# Designing a nanobody against a DUF6922 protein

The target is a DUF6922 domain-containing protein from Nitrospirota.

Target sequence: MSIIFKNQGAKRYAYLSALEGNAIRQRYIGNAEDPAVKKLLRLRDDSASVPDRLAYLFWDTSVRNIHIKKHARSIITRILELGDMDAVQWMQTVYPGTKIIEVLLTARNISDKCRNFWKIWYEVDNDA

Starting nanobody, numbered sequentially along the chain: QVQLVESGGGLVQAGDSLRLACAASGITSSLAMMGWFRQAPGKEREYIARIYWGGGGAYYADSVKGRYTISRDNAKNTAYLQMNSLKPEDTANYYCAAIERSFSFGTPKPKQYWGQGTQVTVSS

Modelled complex:
Amino acid sequence: MSIIFKNQGAKRYAYLSALEGNAIRQRYIGNAEDPAVKKLLRLRDDSASVPDRLAYLFWDTSVRNIHIKKHARSIITRILELGDMDAVQWMQTVYPGTKIIEVLLTARNISDKCRNFWKIWYEVDNDA
Amino acid sequence: QVQLVESGGGLVQAGDSLRLACAASGITSSLAMMGWFRQAPGKEREYIARIYWGGGGAYYADSVKGRYTISRDNAKNTAYLQMNSLKPEDTANYYCAAIERSFSFGTPKPKQYWGQGTQVTVSS
């Protein structure tokens, strides 16, 4: 489900766009300046950037300086080693499970105790 | 009840070296990471360095790269900050921080702790 905008002159109108069966359905949700639309955009933007509530994970920089795609491995490793379950849930909304597992298995700054915990959590097979 | 105690601060001359220590006690699970911050009068707290307790490495703020080295002694639950080529602008209260991580079944909730600080004063 995504939010799209259609322009009419200087005004922007927001729609929810989703695939229902094999058809794209669009439902008008308001003017771009509508408080309800602004709230939905904030929720979407939280998925597109590291939320301020996760700043405790990033001692070395402001979360506003962190790029979700560019810094994906760093974000995932911080959350796996240091994050609470709220941070983990956010990570799972942003990154596919295959990316999370790839980072879990290859990151050098994740402790063995942490790696073993998350292997069990994600049901990743062990050779040992 | 984790307590962090910093030591090794003091008054030194510009160009001198100083070694800070942060000893953690009361750990009931595992340390995940320890690090150092500093706060000069009238300024916000500044991140300096961090070190992962497991298989990770050490990382530094740009302001101190090449001059500071963080290290750890896992047996003593102690982190060290070696500060070389000190400058008057390094004058600050230096705070240790640590993250304790519990990997119990269910909800892993990390705990973050701070020390009381140790003063480093660098005279010209």

All structures and binding effects here are computer predictions rather than measurements.

## Mutant 1

Q: Is the Y52L/Y59L variant predicted to bind worse than the template, the best design so far?

A: Yes, worse, so the starting design stays. In the template's CDR2, Y52 rests against target E81 and L82, while Y59 grazes target N109. Leucine lacks tyrosine's flat ring and hydroxyl, which may matter beside these partly polar residues. The mutant has no reliable pose, and neither mutation can be blamed individually.

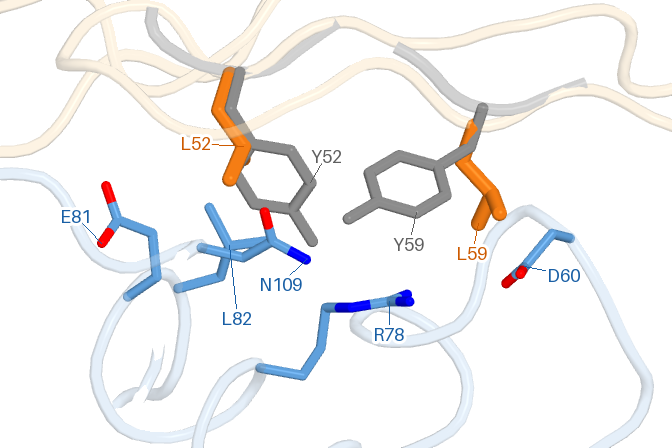
Y52L/Y59L near target E81, L82 and N109, with old side chains gray, new ones orange and target residues blue. Throughout, dashed lines are the polar contacts of just the one model drawn; only those that persist from model to model count as bonds in the text.

## Mutant 2

Q: Does G35R compromise predicted binding relative to the template?

A: Yes, severely, and it is dropped. G35 in CDR1 lies at the edge of target W59, a tryptophan enclosed by binder M33, F37, Y47, R50, A97 and I99. No convincing complex forms with arginine, probably because a long, charged side chain cannot fit this largely hydrophobic pocket.

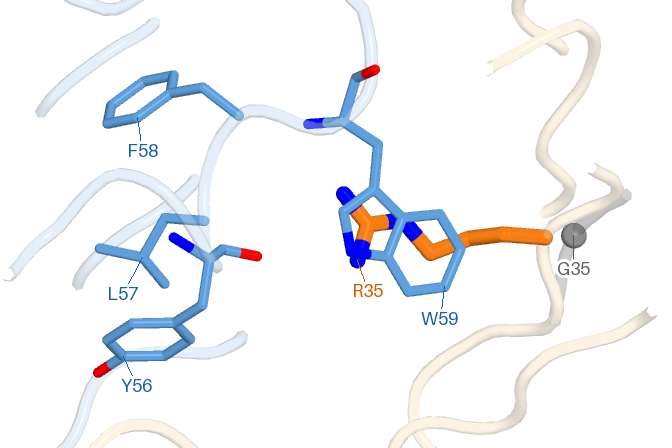
G35R laid onto the template's pose, near target Y56, F58 and W59.

## Mutant 3

Q: Is R101K/T107Y expected to bind the target worse than the template does?

A: No, far better, and it becomes the template. Both mutations lie in CDR3. Like the arginine, K101 hydrogen-bonds to the backbone of target L80, E81 and G83 and packs against E81 and L82. Y107 takes over threonine's contact with target M85. Meanwhile, binder Y52, Y59 and the G57 backbone gain contacts with target N109.

Lysine's compact charged tip may suit the cluster of backbone carbonyls, and an aromatic ring may cover methionine better. Their separate contributions are unknown.

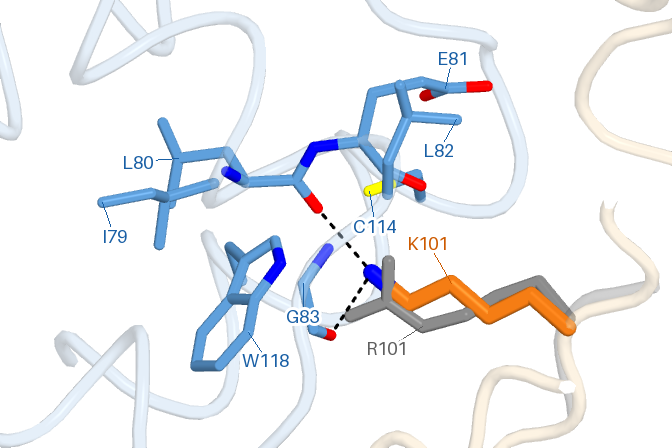
R101K beside target L80, E81, L82 and G83.

## Mutant 4

Q: How does Y52K/K101R change predicted binding?

A: It erodes binding sharply and is discarded. The mutant replaces the CDR2 ring lying against target E81 and N109 and restores arginine at binder position 101. Lysine might seem a good partner for E81, but no dependable pose emerges. Losing the ring, reversing the earlier mutation or both could be responsible.

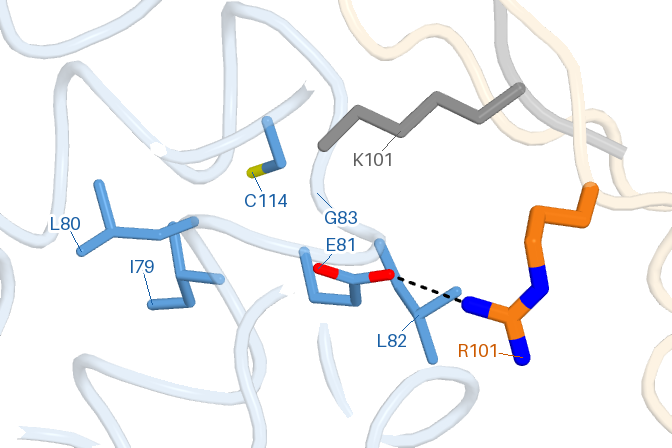
K101R beside target L80, E81, L82 and G83.

## Mutant 5

Q: Is the G35W/F103Y variant predicted to bind worse than the template?

A: Yes, far worse, so the template stands. The mutant cannot be placed with confidence. Tryptophan, like arginine before it, probably crowds the pocket around target W59. F103Y also adds a hydroxyl to the CDR3 ring that sits on target C114 and F117, so the pocket may not be the only problem.

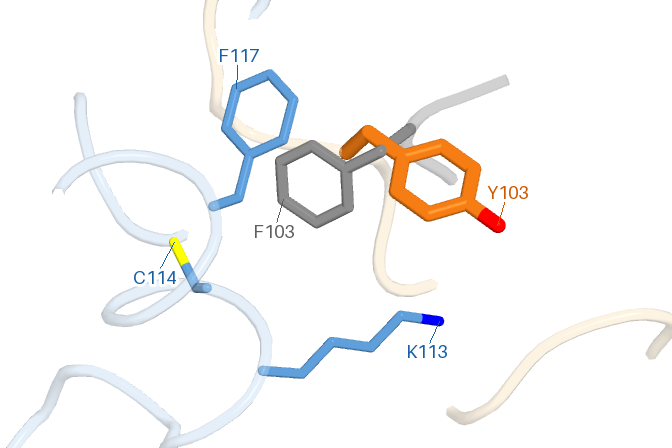
F103Y laid onto the template's pose, near target K113, C114 and F117.

## Mutant 6

Q: Does Y59H/F103Y compromise predicted binding relative to the template?

A: Yes, greatly, and neither mutation is kept. Binder Y59 packs against and hydrogen-bonds to target N109, whereas the shorter histidine touches target D60 instead. Binder G57 also loses its bond to N109, and Y52 trades packing on target E81 for a hydrogen bond to target R78. Binder Y103 retains target C114 and F117 and adds K113. The disruption centres on CDR2, which points to Y59H without clearing F103Y.

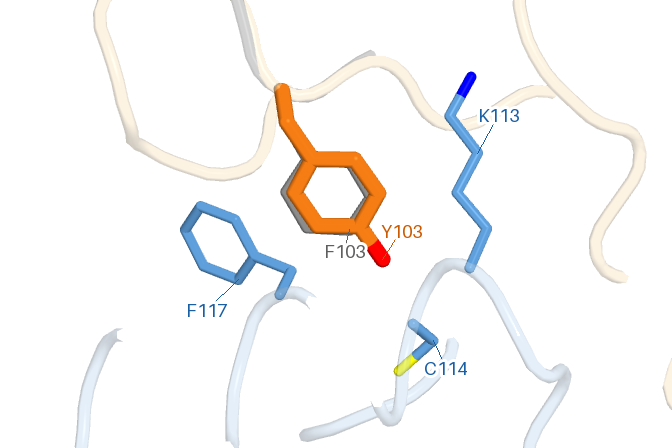
F103Y beside target K113, C114 and F117.

## Mutant 7

Q: Is M33I/Y59S expected to bind the target worse than the template does?

A: Yes, much worse, and it is set aside. M33 in CDR1 spans target W59 and L82, a fit that stiffer, branched isoleucine may not reproduce. Serine keeps a hydroxyl at binder position 59 but probably cannot reach target N109. Without a trustworthy pose, both explanations are tentative.

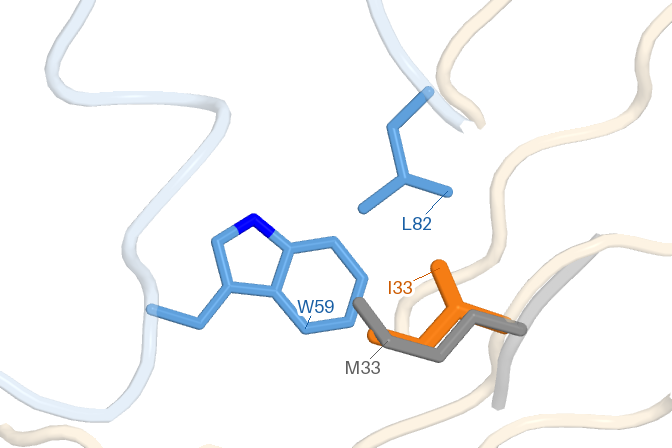
M33I beside target W59 and L82.

## Mutant 8

Q: Briefly, how does A32H/P110V change predicted binding?

A: It erodes binding heavily, leaving the template unchanged. A32 in CDR1 skims target E81 and L82, while P110 in CDR3 lies against target L82, G83 and D84. Histidine adds bulk and valine adds a branch close to the target's backbone. Either could obstruct docking, but the modelled complex is too uncertain to tell.

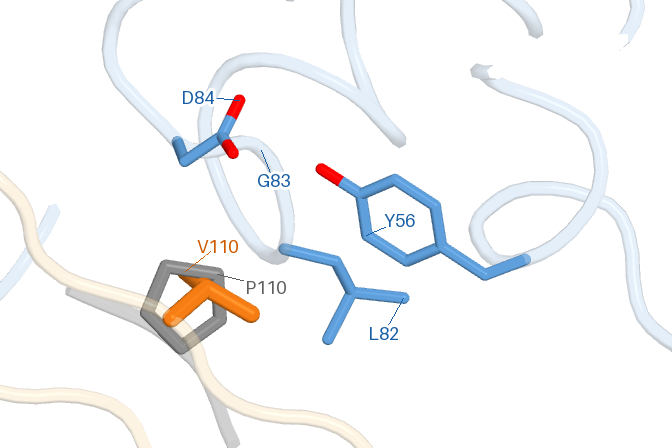
P110V beside target L82, G83 and D84.

## Mutant 9

Q: Is the G57N/K109E variant predicted to bind worse than the template?

A: No, it's better, and both mutations carry forward. G57 in CDR2 bonds to target N109 through its backbone. Asparagine also hydrogen-bonds there and offers an amide that can both donate and accept, a plausible match for this polar loop. Binder position 109, in CDR3, makes no lasting target contact as lysine or glutamate. The charge reversal could still contribute indirectly.

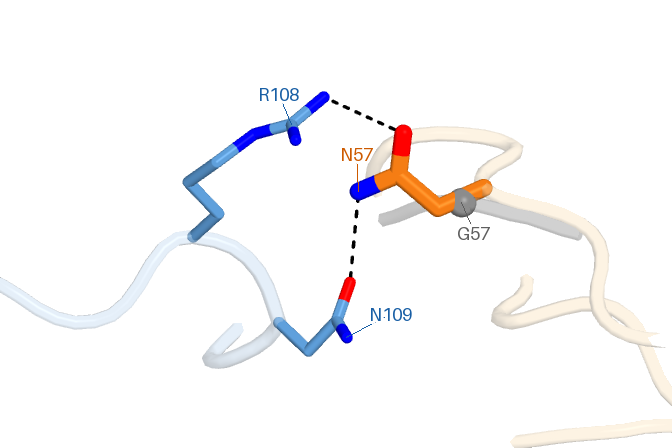
G57N beside target R108 and N109.

## Mutant 10

Q: Does P110A compromise predicted binding relative to the template?

A: No, it's an improvement, and it joins the template. Alanine keeps proline's contacts with target G83 and D84 but gives up L82. Binder P108 gains a backbone-to-backbone hydrogen bond with target M85, binder F103 reaches target W118, and binder Y52 meets target L82. In exchange, binder K101 stops packing on target E81 and L82, and binder Q112 on target W59.

A small residue without proline's ring probably lets CDR3 settle more favorably, which the bulkier valine may not allow.

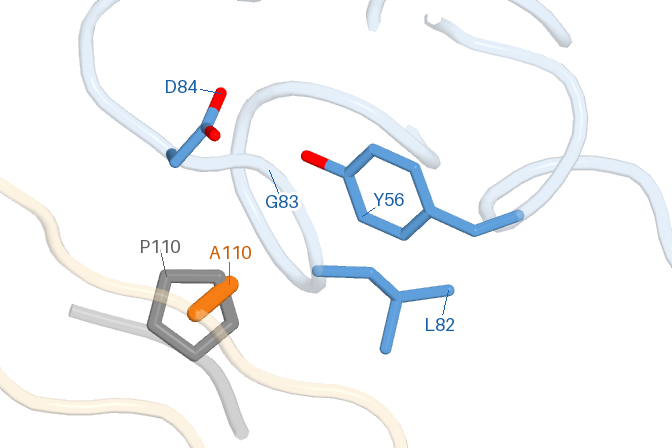
P110A beside target L82, G83 and D84.

## Mutant 11

Q: Is A32V/A97G expected to bind the target worse than the template does?

A: Yes, it is worse and is not adopted. Valine turns a glancing CDR1 contact into packing on target L82, but glycine removes the CDR3 methyl group that supports target W59. Binder R50 also loses W59, although binder W114 gains it and K101 again packs on target E81 and L82. A looser tryptophan pocket may outweigh these additions.

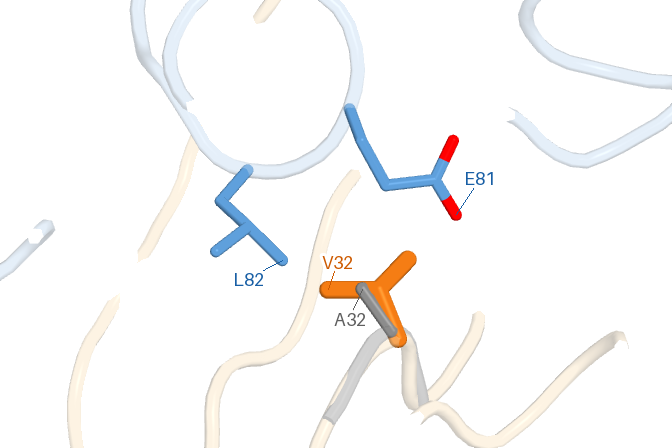
A32V beside target E81 and L82.

## Mutant 12

Q: In short, how does A98M/Q112M change predicted binding?

A: It erodes binding markedly and is rejected. In the template's CDR3, A98 only brushes target W59, while Q112 hydrogen-bonds to W59 and leans on target Y56. Methionine may be too large at the first position and lacks glutamine's amide at the second. No credible pose is available to distinguish these effects.

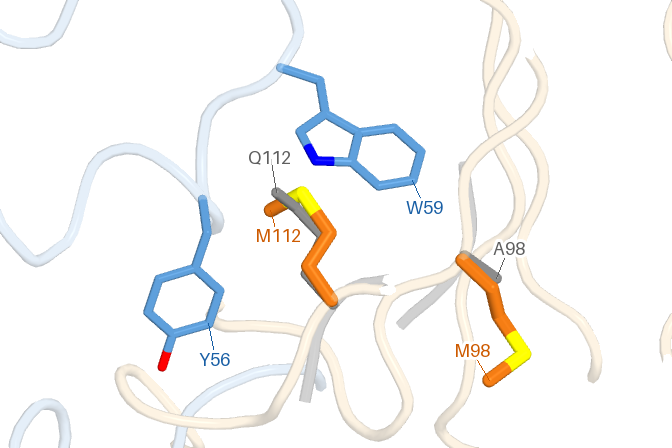
A98M/Q112M laid onto the template's pose, near target Y56 and W59.

## Mutant 13

Q: Is the Y59R/A97P variant predicted to bind worse than the template?

A: Yes, far worse, so the template holds. Arginine at binder position 59 finds no stable partner, forfeiting tyrosine's packing and hydrogen bond with target N109. Binder P97 still touches target W59, though proline may strain the strand leading into CDR3. Binder A110 loses target G83 as K101 regains target L82. The missing tyrosine is a likely cause, but it is not isolated.

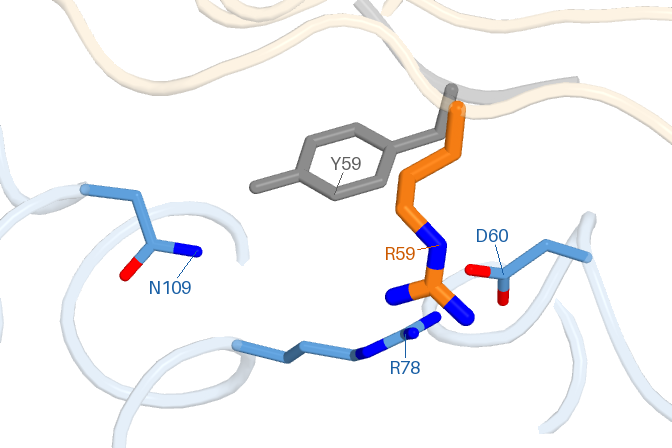
Y59R near target D60, R78 and N109.

## Mutant 14

Q: Does A32V alone compromise predicted binding relative to the template?

A: No, it roughly matches it, and the template keeps alanine. Valine again packs on target L82, and binder K101 recovers its packing on target E81 and L82, yet these contacts bring no clear benefit. This suggests that A97G causes the loss in mutant 11.

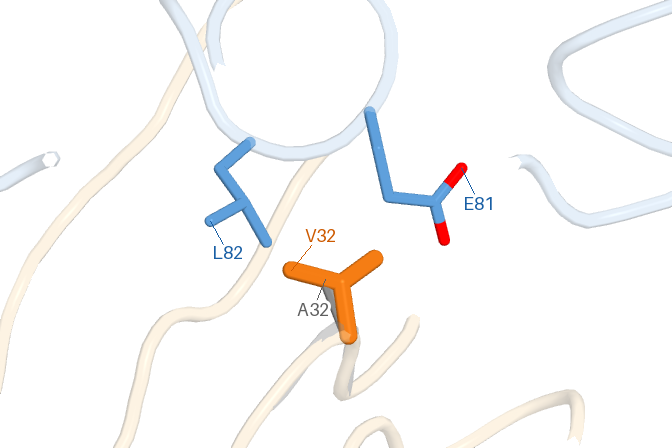
A32V beside target E81 and L82.

## Mutant 15

Q: Is F103N/G106R expected to bind the target worse than the template does?

A: Yes, far worse, and it goes no further. F103 covers a hydrophobic helical patch made of target C114, F117 and W118, which small, polar asparagine is ill suited to do. Arginine adds bulk and charge where the CDR3 glycine just grazes target F117 and W121. The binding pose is unresolved, and either mutation could be at fault.

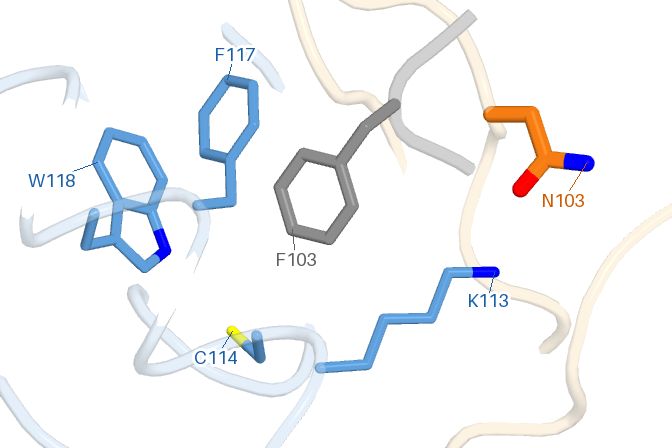
F103N laid onto the template's pose, near target C114, F117 and W118.

## Mutant 16

Q: How does S30N/G106T change predicted binding?

A: It erodes binding substantially and is not retained. N30 in CDR1 preserves serine's hydrogen bond to target K113 and adds packing there, while binder T106 only skims target W121. However, binder F103 loses target W118 and binder P108 loses target D84. Replacing the flexible glycine may distort CDR3, though S30N cannot be ruled out.

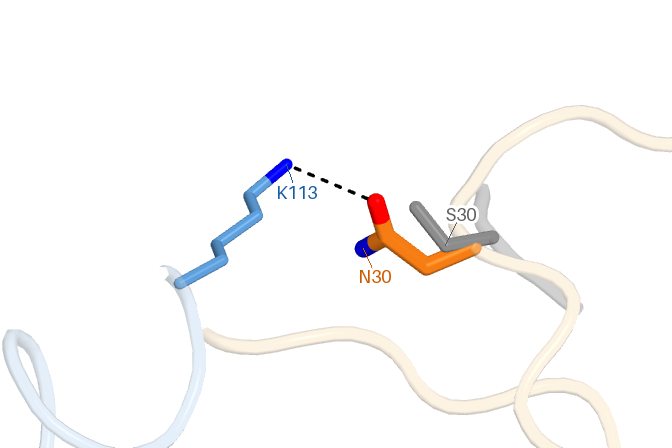
S30N beside target K113.

## What the target wants

The best design is mutant 10, which carries G57N/R101K/T107Y/K109E/P110A. It has a confidently modelled interface and is predicted to bind far better than the starting nanobody.

Final sequence: QVQLVESGGGLVQAGDSLRLACAASGITSSLAMMGWFRQAPGKEREYIARIYWGGGNAYYADSVKGRYTISRDNAKNTAYLQMNSLKPEDTANYYCAAIEKSFSFGYPEAKQYWGQGTQVTVSS

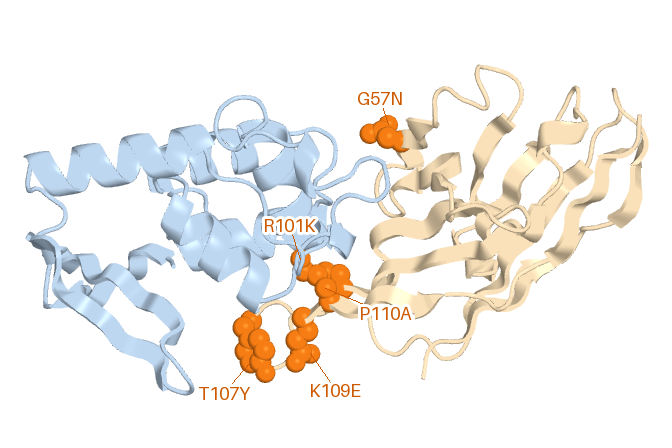
The final complex, with the target pale blue, the binder pale orange and side chains that differ from the start as orange spheres.

The predictions favor a snug pocket for target W59, lined by binder M33, F37, Y47, A97 and I99, with G35 leaving room. At its rim, binder Q112 hydrogen-bonds to W59 and binder R50 forms a salt bridge with target D60.

In CDR3, they favor K101 against the backbone of target L80, E81 and G83, a small A110 beside target G83 and D84, and rings at binder positions 103, 107 and 108 to cover target M85, C114, F117 and W118. In CDR2, they favor Y52 and Y59 against target N109, with N57 hydrogen-bonding to target R108 and N109.

The clearest thing to avoid is bulk at binder position 35, followed by removing the methyl group of A97. Replacing Y52, Y59, F103 or G106 also accompanies poorer predicted binding, though always alongside another mutation. Extra contacts alone, as with A32V, need not improve a design.